Redesigning an antibody Fv against a YCII-related domain protein

The surface this antibody covered, on a YCII-related domain-containing protein from Russulaceae, combined a helical face of charged and aliphatic side chains with a neighboring strand and loop. Every structure and outcome here was computed, and none was measured in an experiment.

The target sequence: MATTSTPNTKHTFAVWAPDYTDPEAAQRRLAIRAEHLEGIKRLVGEGFIKYGGPVADPESKILNGSLLVVEAESAAAARAVLEKDPYWANNVWDKENLEVRSIDVGVNVR

The starting design: VH: EVQLQESGPGLVKPGGSLSLSCAASGFTFSHYHMSWVRQTPERGLEWVAYIYQLGLADYAPSTVKGRFTVSRDNAKNTLYLQMNSLTSEDTAVYYCAATDPFNDWYFDYWGQGTLVTVSS VL: DIQMTQSPASLSASVGDRVTITCRASENIYIFLAWYQQKPGKSPKLLVYNADNLAEGVPSRFSGSGSGTDFSLTISSLQPEDFATYYCQHYDGYSWTFGSGTKLEIK

Structure prediction before any mutation:
Amino acid sequence: MATTSTPNTKHTFAVWAPDYTDPEAAQRRLAIRAEHLEGIKRLVGEGFIKYGGPVADPESKILNGSLLVVEAESAAAARAVLEKDPYWANNVWDKENLEVRSIDVGVNVR
Amino acid sequence: EVQLQESGPGLVKPGGSLSLSCAASGFTFSHYHMSWVRQTPERGLEWVAYIYQLGLADYAPSTVKGRFTVSRDNAKNTLYLQMNSLTSEDTAVYYCAATDPFNDWYFDYWGQGTLVTVSS
Amino acid sequence: DIQMTQSPASLSASVGDRVTITCRASENIYIFLAWYQQKPGKSPKLLVYNADNLAEGVPSRFSGSGSGTDFSLTISSLQPEDFATYYCQHYDGYSWTFGSGTKLEIK
């Protein structure tokens, strides 16, 4: 659903944003977290982020990524917003492995 | 059952030091961020210090003078607060609190509180 | 820093009453506000997070509402165990800030 849609049509995207895996990655995430949260609050308020939160190692629960559901006009537009995040600029999110995939809600289990 | 238990009450003279501890049980301590929060009738609830799973610490502006140090021992499920150069303004009930890192905007669990009195 | 202003400072009410208390933030905090209940001699307990989500085990007579700068906690039919002090709280990424509290007393 790229640029061929009508203007201003919003689509939903899943974002998988793993952190880098070097030994210092968790420390970098914590060091810049406050700036990241400021941006997240704004993006929630603007309606860009619909759901999301940190991802953690299942055993240690040390945070090692982010999972988001966002609305944007295209995957490229969504990615451009994400690349402005402090986690991108400060090498928390792995720039080579950040993925943006188009989704629709199929089952909403309550 | 989640339990957070602060060390017993403390009385100390102005200028003195006191160490608090908080023992955790009923949840996996190493999975949570931890905080110290204090309370007086006059000032209400006041955040003191926050320590992440991996030991990075943050402090409220009231502790900016380097008087307080928070630490944790994940192997012993224990949170610590070292308080130095105490004044009467530090008299308060001190709570330890736990924050789920997936929703770490708020304090999910709280201890029972321990009274620290700084008096001549 | 963001300031959280609660009103009223105290309130007298009867069992069965509908009670609403308020919290105002000094700047836009979107939905990122919590409410805590503190009974005499006890520690605070989380009631509501993200403005309107009830914490685990909280009775449905409690509800939160609001966004931006103005927030409310409502108890639809006051019970004897609800007489307590209520605090709002926000975290801005740097510090946790609490309101001054609303003491709810039995009439």

Numbering runs sequentially along each chain, without an antibody numbering scheme. Each candidate was built on the working design, the best so far, and compared with it.

1. Heavy-chain H31R with light-chain A55S/S95T was predicted to leave binding about the same. In CDR-H1, histidine had hydrogen-bonded to the backbone of target E59 and rested against S60 and K61; arginine kept only K61. Neither light-chain position engaged the target steadily. New contacts, heavy-chain T28 with target K61 and light-chain I31 with target V44, may have compensated. The starting design stayed.

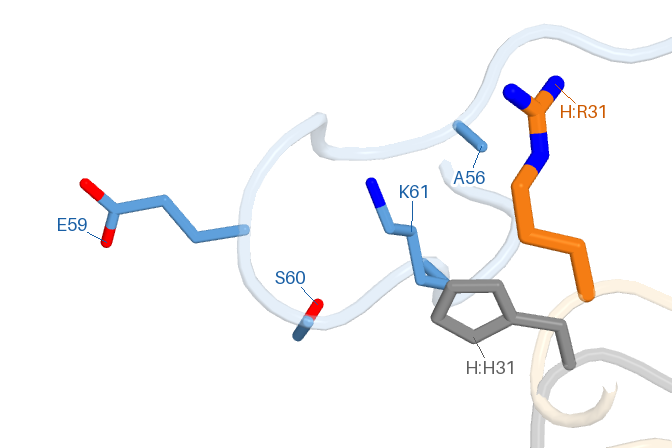
Heavy-chain H31R near target E59, S60 and K61, with the old side chain gray, the new one orange and target residues blue. Throughout, dashed lines are the polar contacts of just the one model drawn; a bond that most other predictions lack is treated as absent in the text.

2. Heavy-chain S30V/Q53I with light-chain Y30V was predicted to impair binding, and was dropped. No reliable complex emerged. Heavy-chain Q53 had hydrogen-bonded to the backbone of target K61, which an isoleucine side chain cannot do. Light-chain Y30 had lain across target K41, R42 and G45, a span probably too wide for valine. Heavy-chain S30 had only grazed target S60.

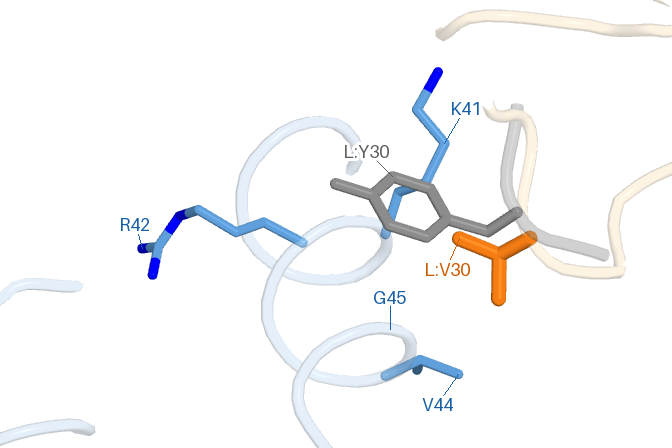
Light-chain Y30V beside target K41, R42, V44 and G45.

3. A single change, light-chain G93K, was predicted to impair binding severely. This CDR-L3 glycine had just brushed target A34 and L37, and with lysine the antibody could not be placed convincingly. A side chain may have crowded the helix, or the loop may have needed glycine's backbone freedom. Glycine stayed.

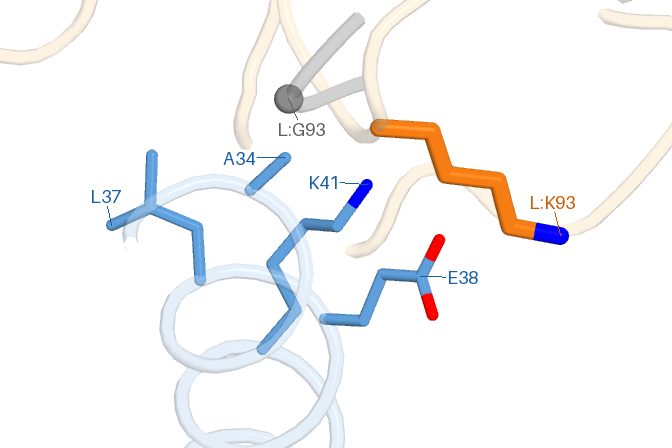
Light-chain G93K, laid onto the earlier design's pose, near target A34, L37, E38 and K41.

4. Heavy-chain H31S/Q53Y with light-chain Y94N was predicted to impair binding greatly, and was discarded. The pose became uncertain. Both heavy-chain residues that had hydrogen-bonded to the target loop's backbone were replaced, as was the CDR-L3 tyrosine that had touched target A34 and hydrogen-bonded to E38. Any of these could have mattered.

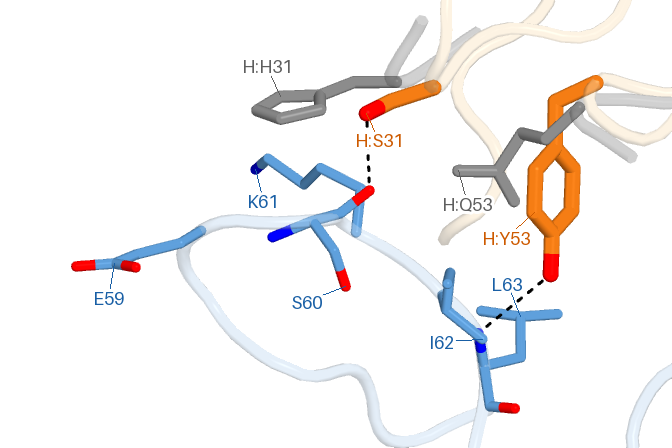
Heavy-chain Q53Y and H31S beside the target loop from E59 to L63.

5. For heavy-chain A57V/W105T with light-chain A55S, the prediction was sharply impaired binding, with no dependable pose. Only heavy-chain W105, in CDR-H3, had been in steady contact, against target L37 and K41. Threonine may have been too short to reach them, though the other changes could have contributed. None was kept.

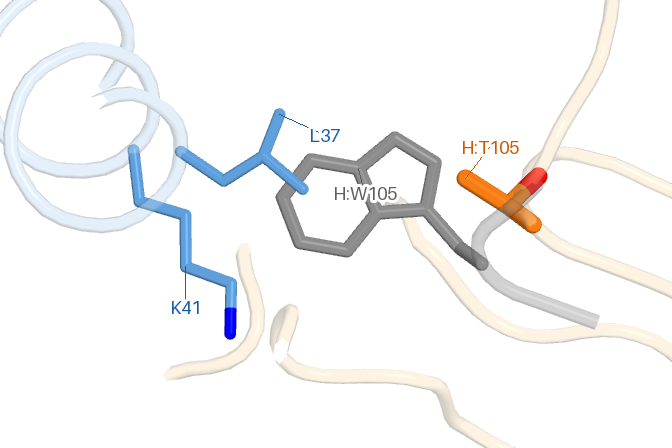
Heavy-chain W105T facing target L37 and K41.

6. Combining heavy-chain F102S with light-chain Y30L/Y94F was predicted to impair binding heavily. Heavy-chain F102 had covered target P54, V55 and A56, a nonpolar strand patch that serine could hardly bury. The light chain also lost the ring over target K41 and R42 and the hydroxyl available to E38. No credible complex formed, and the candidate was set aside.

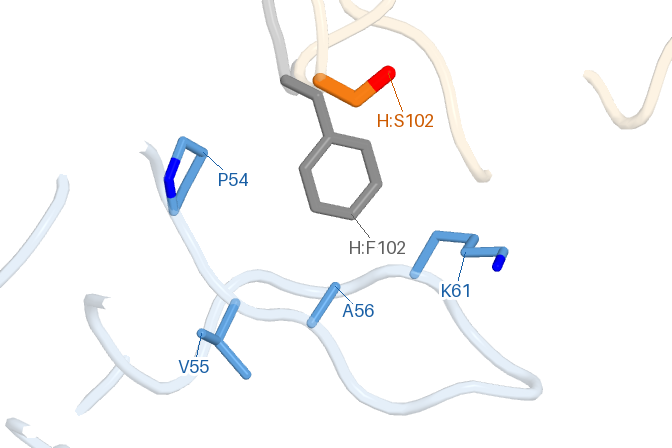
Heavy-chain F102S, laid onto the earlier design's pose, near target P54, V55, A56 and K61.

7. Heavy-chain Q53M alone was predicted to impair binding drastically, so glutamine remained. The pose could no longer be trusted. Methionine is similar in size but lacks the amide, suggesting that this CDR-H2 position needed a polar group for the target loop's backbone, at K61 or nearby. The isoleucine and tyrosine tried earlier also lacked that amide.

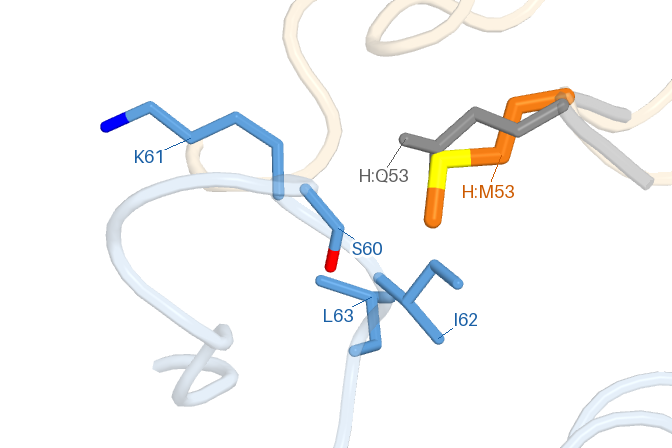
Heavy-chain Q53M beside target S60, K61, I62 and L63.

8. Heavy-chain D100S/F102Y was predicted to improve binding, and became the working design. Tyrosine kept a ring on target P54 and A56 but let go of V55; position 100 made no steady contact before or after. Light-chain Y91 gained a backbone hydrogen bond with target K41. Heavy-chain Q53 lost its bond to target K61, and heavy-chain P101 left target L63. These mixed shifts did not clearly explain the gain, and neither change was tested alone.

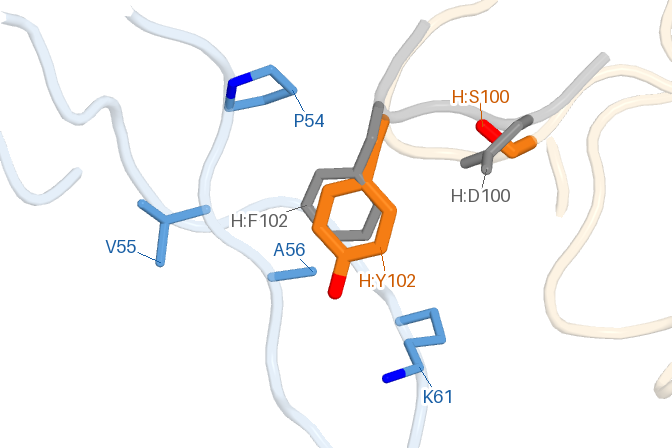
Heavy-chain F102Y and D100S near target P54, V55, A56 and K61.

9. Heavy-chain Y102E with light-chain G93S was predicted to impair binding markedly, and was not kept. The model found no trustworthy arrangement. Glutamate replaced the ring on nonpolar target P54 and A56 with a charge, while serine added a side chain where glycine had skimmed target A34 and L37. Either could have been responsible.

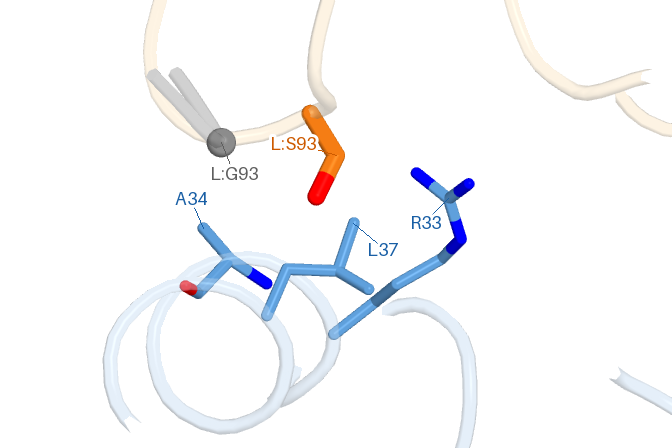
Light-chain G93S beside target R33, A34 and L37.

10. With light-chain F32Q, binding was predicted to be severely impaired, and the pose was unresolved. This CDR-L1 phenylalanine had pressed against target K41 and V44. A flat ring suits a lysine's hydrocarbon stem and a valine, and polar glutamine presumably could not cover them as well. Phenylalanine was retained.

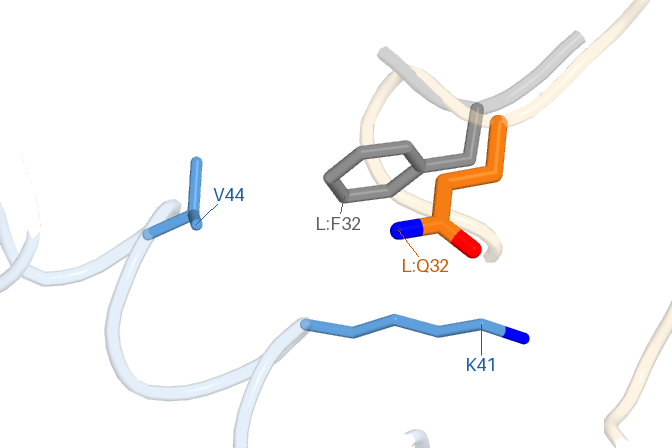
Light-chain F32Q facing target K41 and V44.

11. Heavy-chain L56F with light-chain Y30L was also predicted to impair binding greatly, and was dropped. Without a reliable pose, the cause remained uncertain. Phenylalanine may have been too bulky where heavy-chain L56 had met target L30, or leucine too small to replace the tyrosine along target K41, R42 and G45.

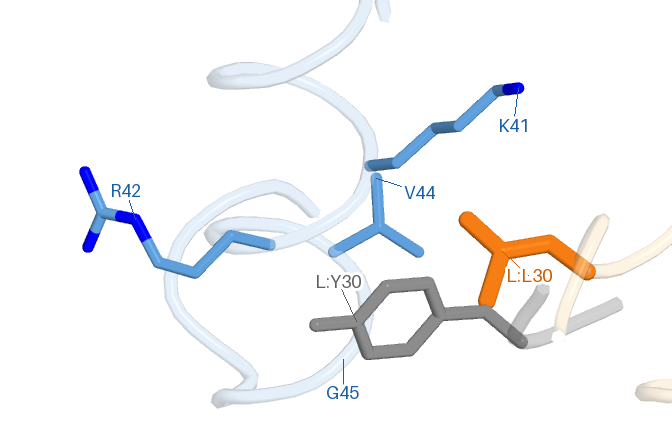
Light-chain Y30L beside target K41, R42, V44 and G45.

12. Heavy-chain S30G/Y50Q/Y102R was predicted to impair binding sharply, leaving the working design unchanged. No convincing complex was obtained. Heavy-chain S30 and Y50 had made little or no steady contact, whereas Y102 had covered target P54 and A56. As with serine and glutamate, losing that ring was a plausible cause, though never an isolated one.

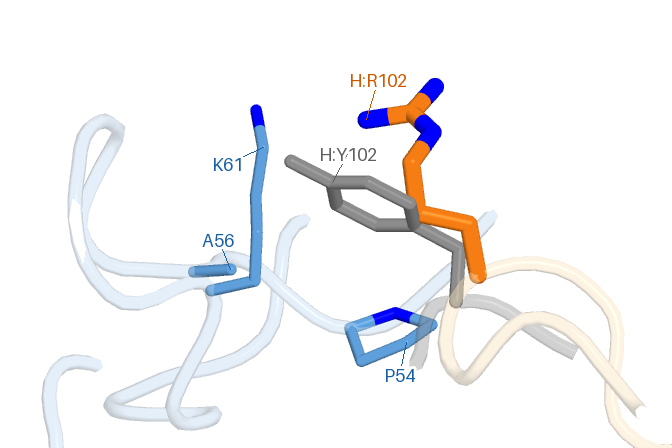
Heavy-chain Y102R near target P54, A56 and K61.

13. Heavy-chain H33Y/T99S with light-chain Y91D was predicted to improve binding, and all were carried forward. Light-chain Y91 had hydrogen-bonded to target R33 and leaned on R33 and L37. Aspartate instead formed a salt bridge with R33, keeping the backbone hydrogen bond with K41. Heavy-chain Y33 now lightly touched target L30 and L63, while position 99 still made no steady contact. Heavy-chain Q53 switched its backbone partner from target S60 back to K61, and light-chain H90 reached target K41. Charge pairing was a likely contributor, but was not tested separately.

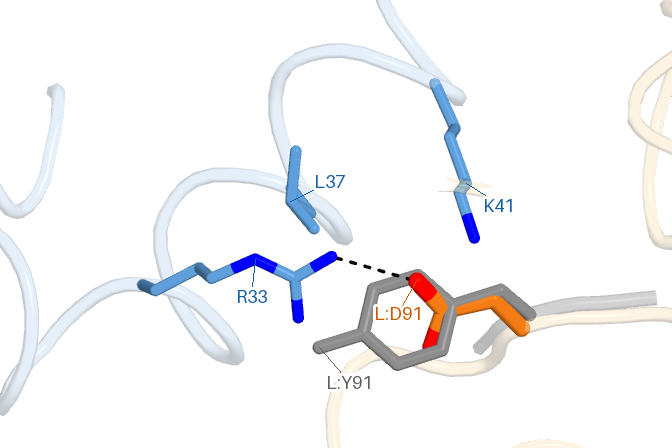
Light-chain Y91D beside target R33, L37 and K41.

14. Heavy-chain D58E with light-chain A55S made no appreciable difference to predicted binding, and was not adopted. Both changes were conservative, and neither position held the target steadily before or after. Heavy-chain Q53 lost contact with target I62, at no evident cost.

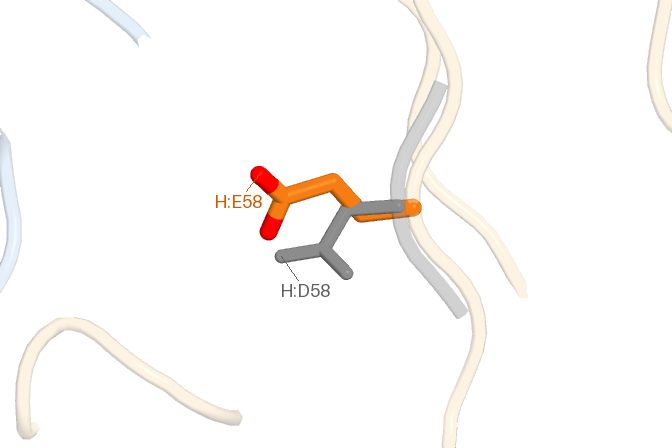
Heavy-chain D58E, with no target residue close enough to be drawn.

15. Heavy-chain W105Q by itself was predicted to improve binding, and was kept. Tryptophan, by now resting only on target L37, gave way to a glutamine that hydrogen-bonded to target K41. An amide can accept a bond from lysine's charged tip, and glutamine reaches farther than the threonine tried earlier, which may explain their different outcomes.

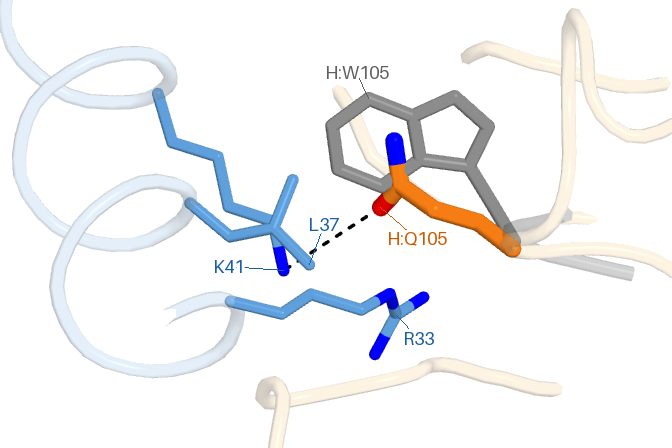
Heavy-chain W105Q near target R33, L37 and K41.

That candidate was the best overall, carrying heavy-chain H33Y/T99S/D100S/F102Y/W105Q and light-chain Y91D. It had a confidently modelled interface and was predicted to bind far better than the starting design.

The final design: VH: EVQLQESGPGLVKPGGSLSLSCAASGFTFSHYYMSWVRQTPERGLEWVAYIYQLGLADYAPSTVKGRFTVSRDNAKNTLYLQMNSLTSEDTAVYYCAASSPYNDQYFDYWGQGTLVTVSS VL: DIQMTQSPASLSASVGDRVTITCRASENIYIFLAWYQQKPGKSPKLLVYNADNLAEGVPSRFSGSGSGTDFSLTISSLQPEDFATYYCQHDDGYSWTFGSGTKLEIK

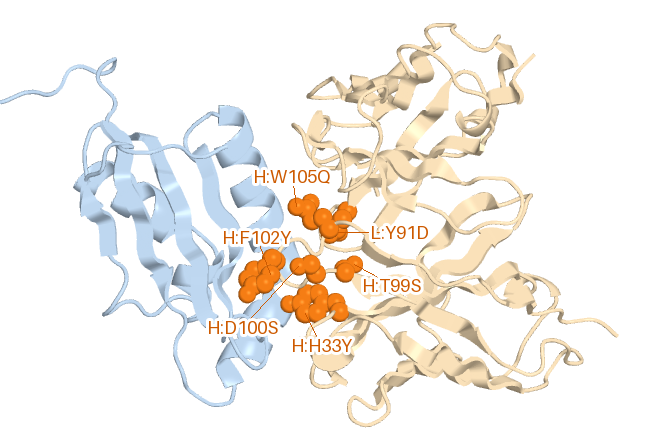
The whole final complex, with the target pale blue, the binder pale orange and side chains that differ from the start shown as orange spheres.

On the target's helical face, the predictions favored pairing with its positive charges. Target R33 took salt bridges from light-chain D91 and heavy-chain D104, the latter never varied. Target K41 suited an amide at heavy-chain 105 and aromatic cover from light-chain Y30 and F32, which also reached target R42, G45 and V44. Nearby, light-chain Y94 met target A34, and heavy-chain Y52 and L56 covered target L30.

Along the strand and loop, the predictions favored an aromatic ring at heavy-chain 102, over target A56, and glutamine at heavy-chain 53 for the backbone of target K61. Heavy-chain H31 bonded to the backbone of target E59, but appeared more replaceable.

The clearest things to avoid, each tested alone, were methionine at heavy-chain 53, glutamine at light-chain 32 and lysine in place of light-chain G93. Combined changes also argued, less firmly, against giving up the rings at heavy-chain 102 and light-chain 30.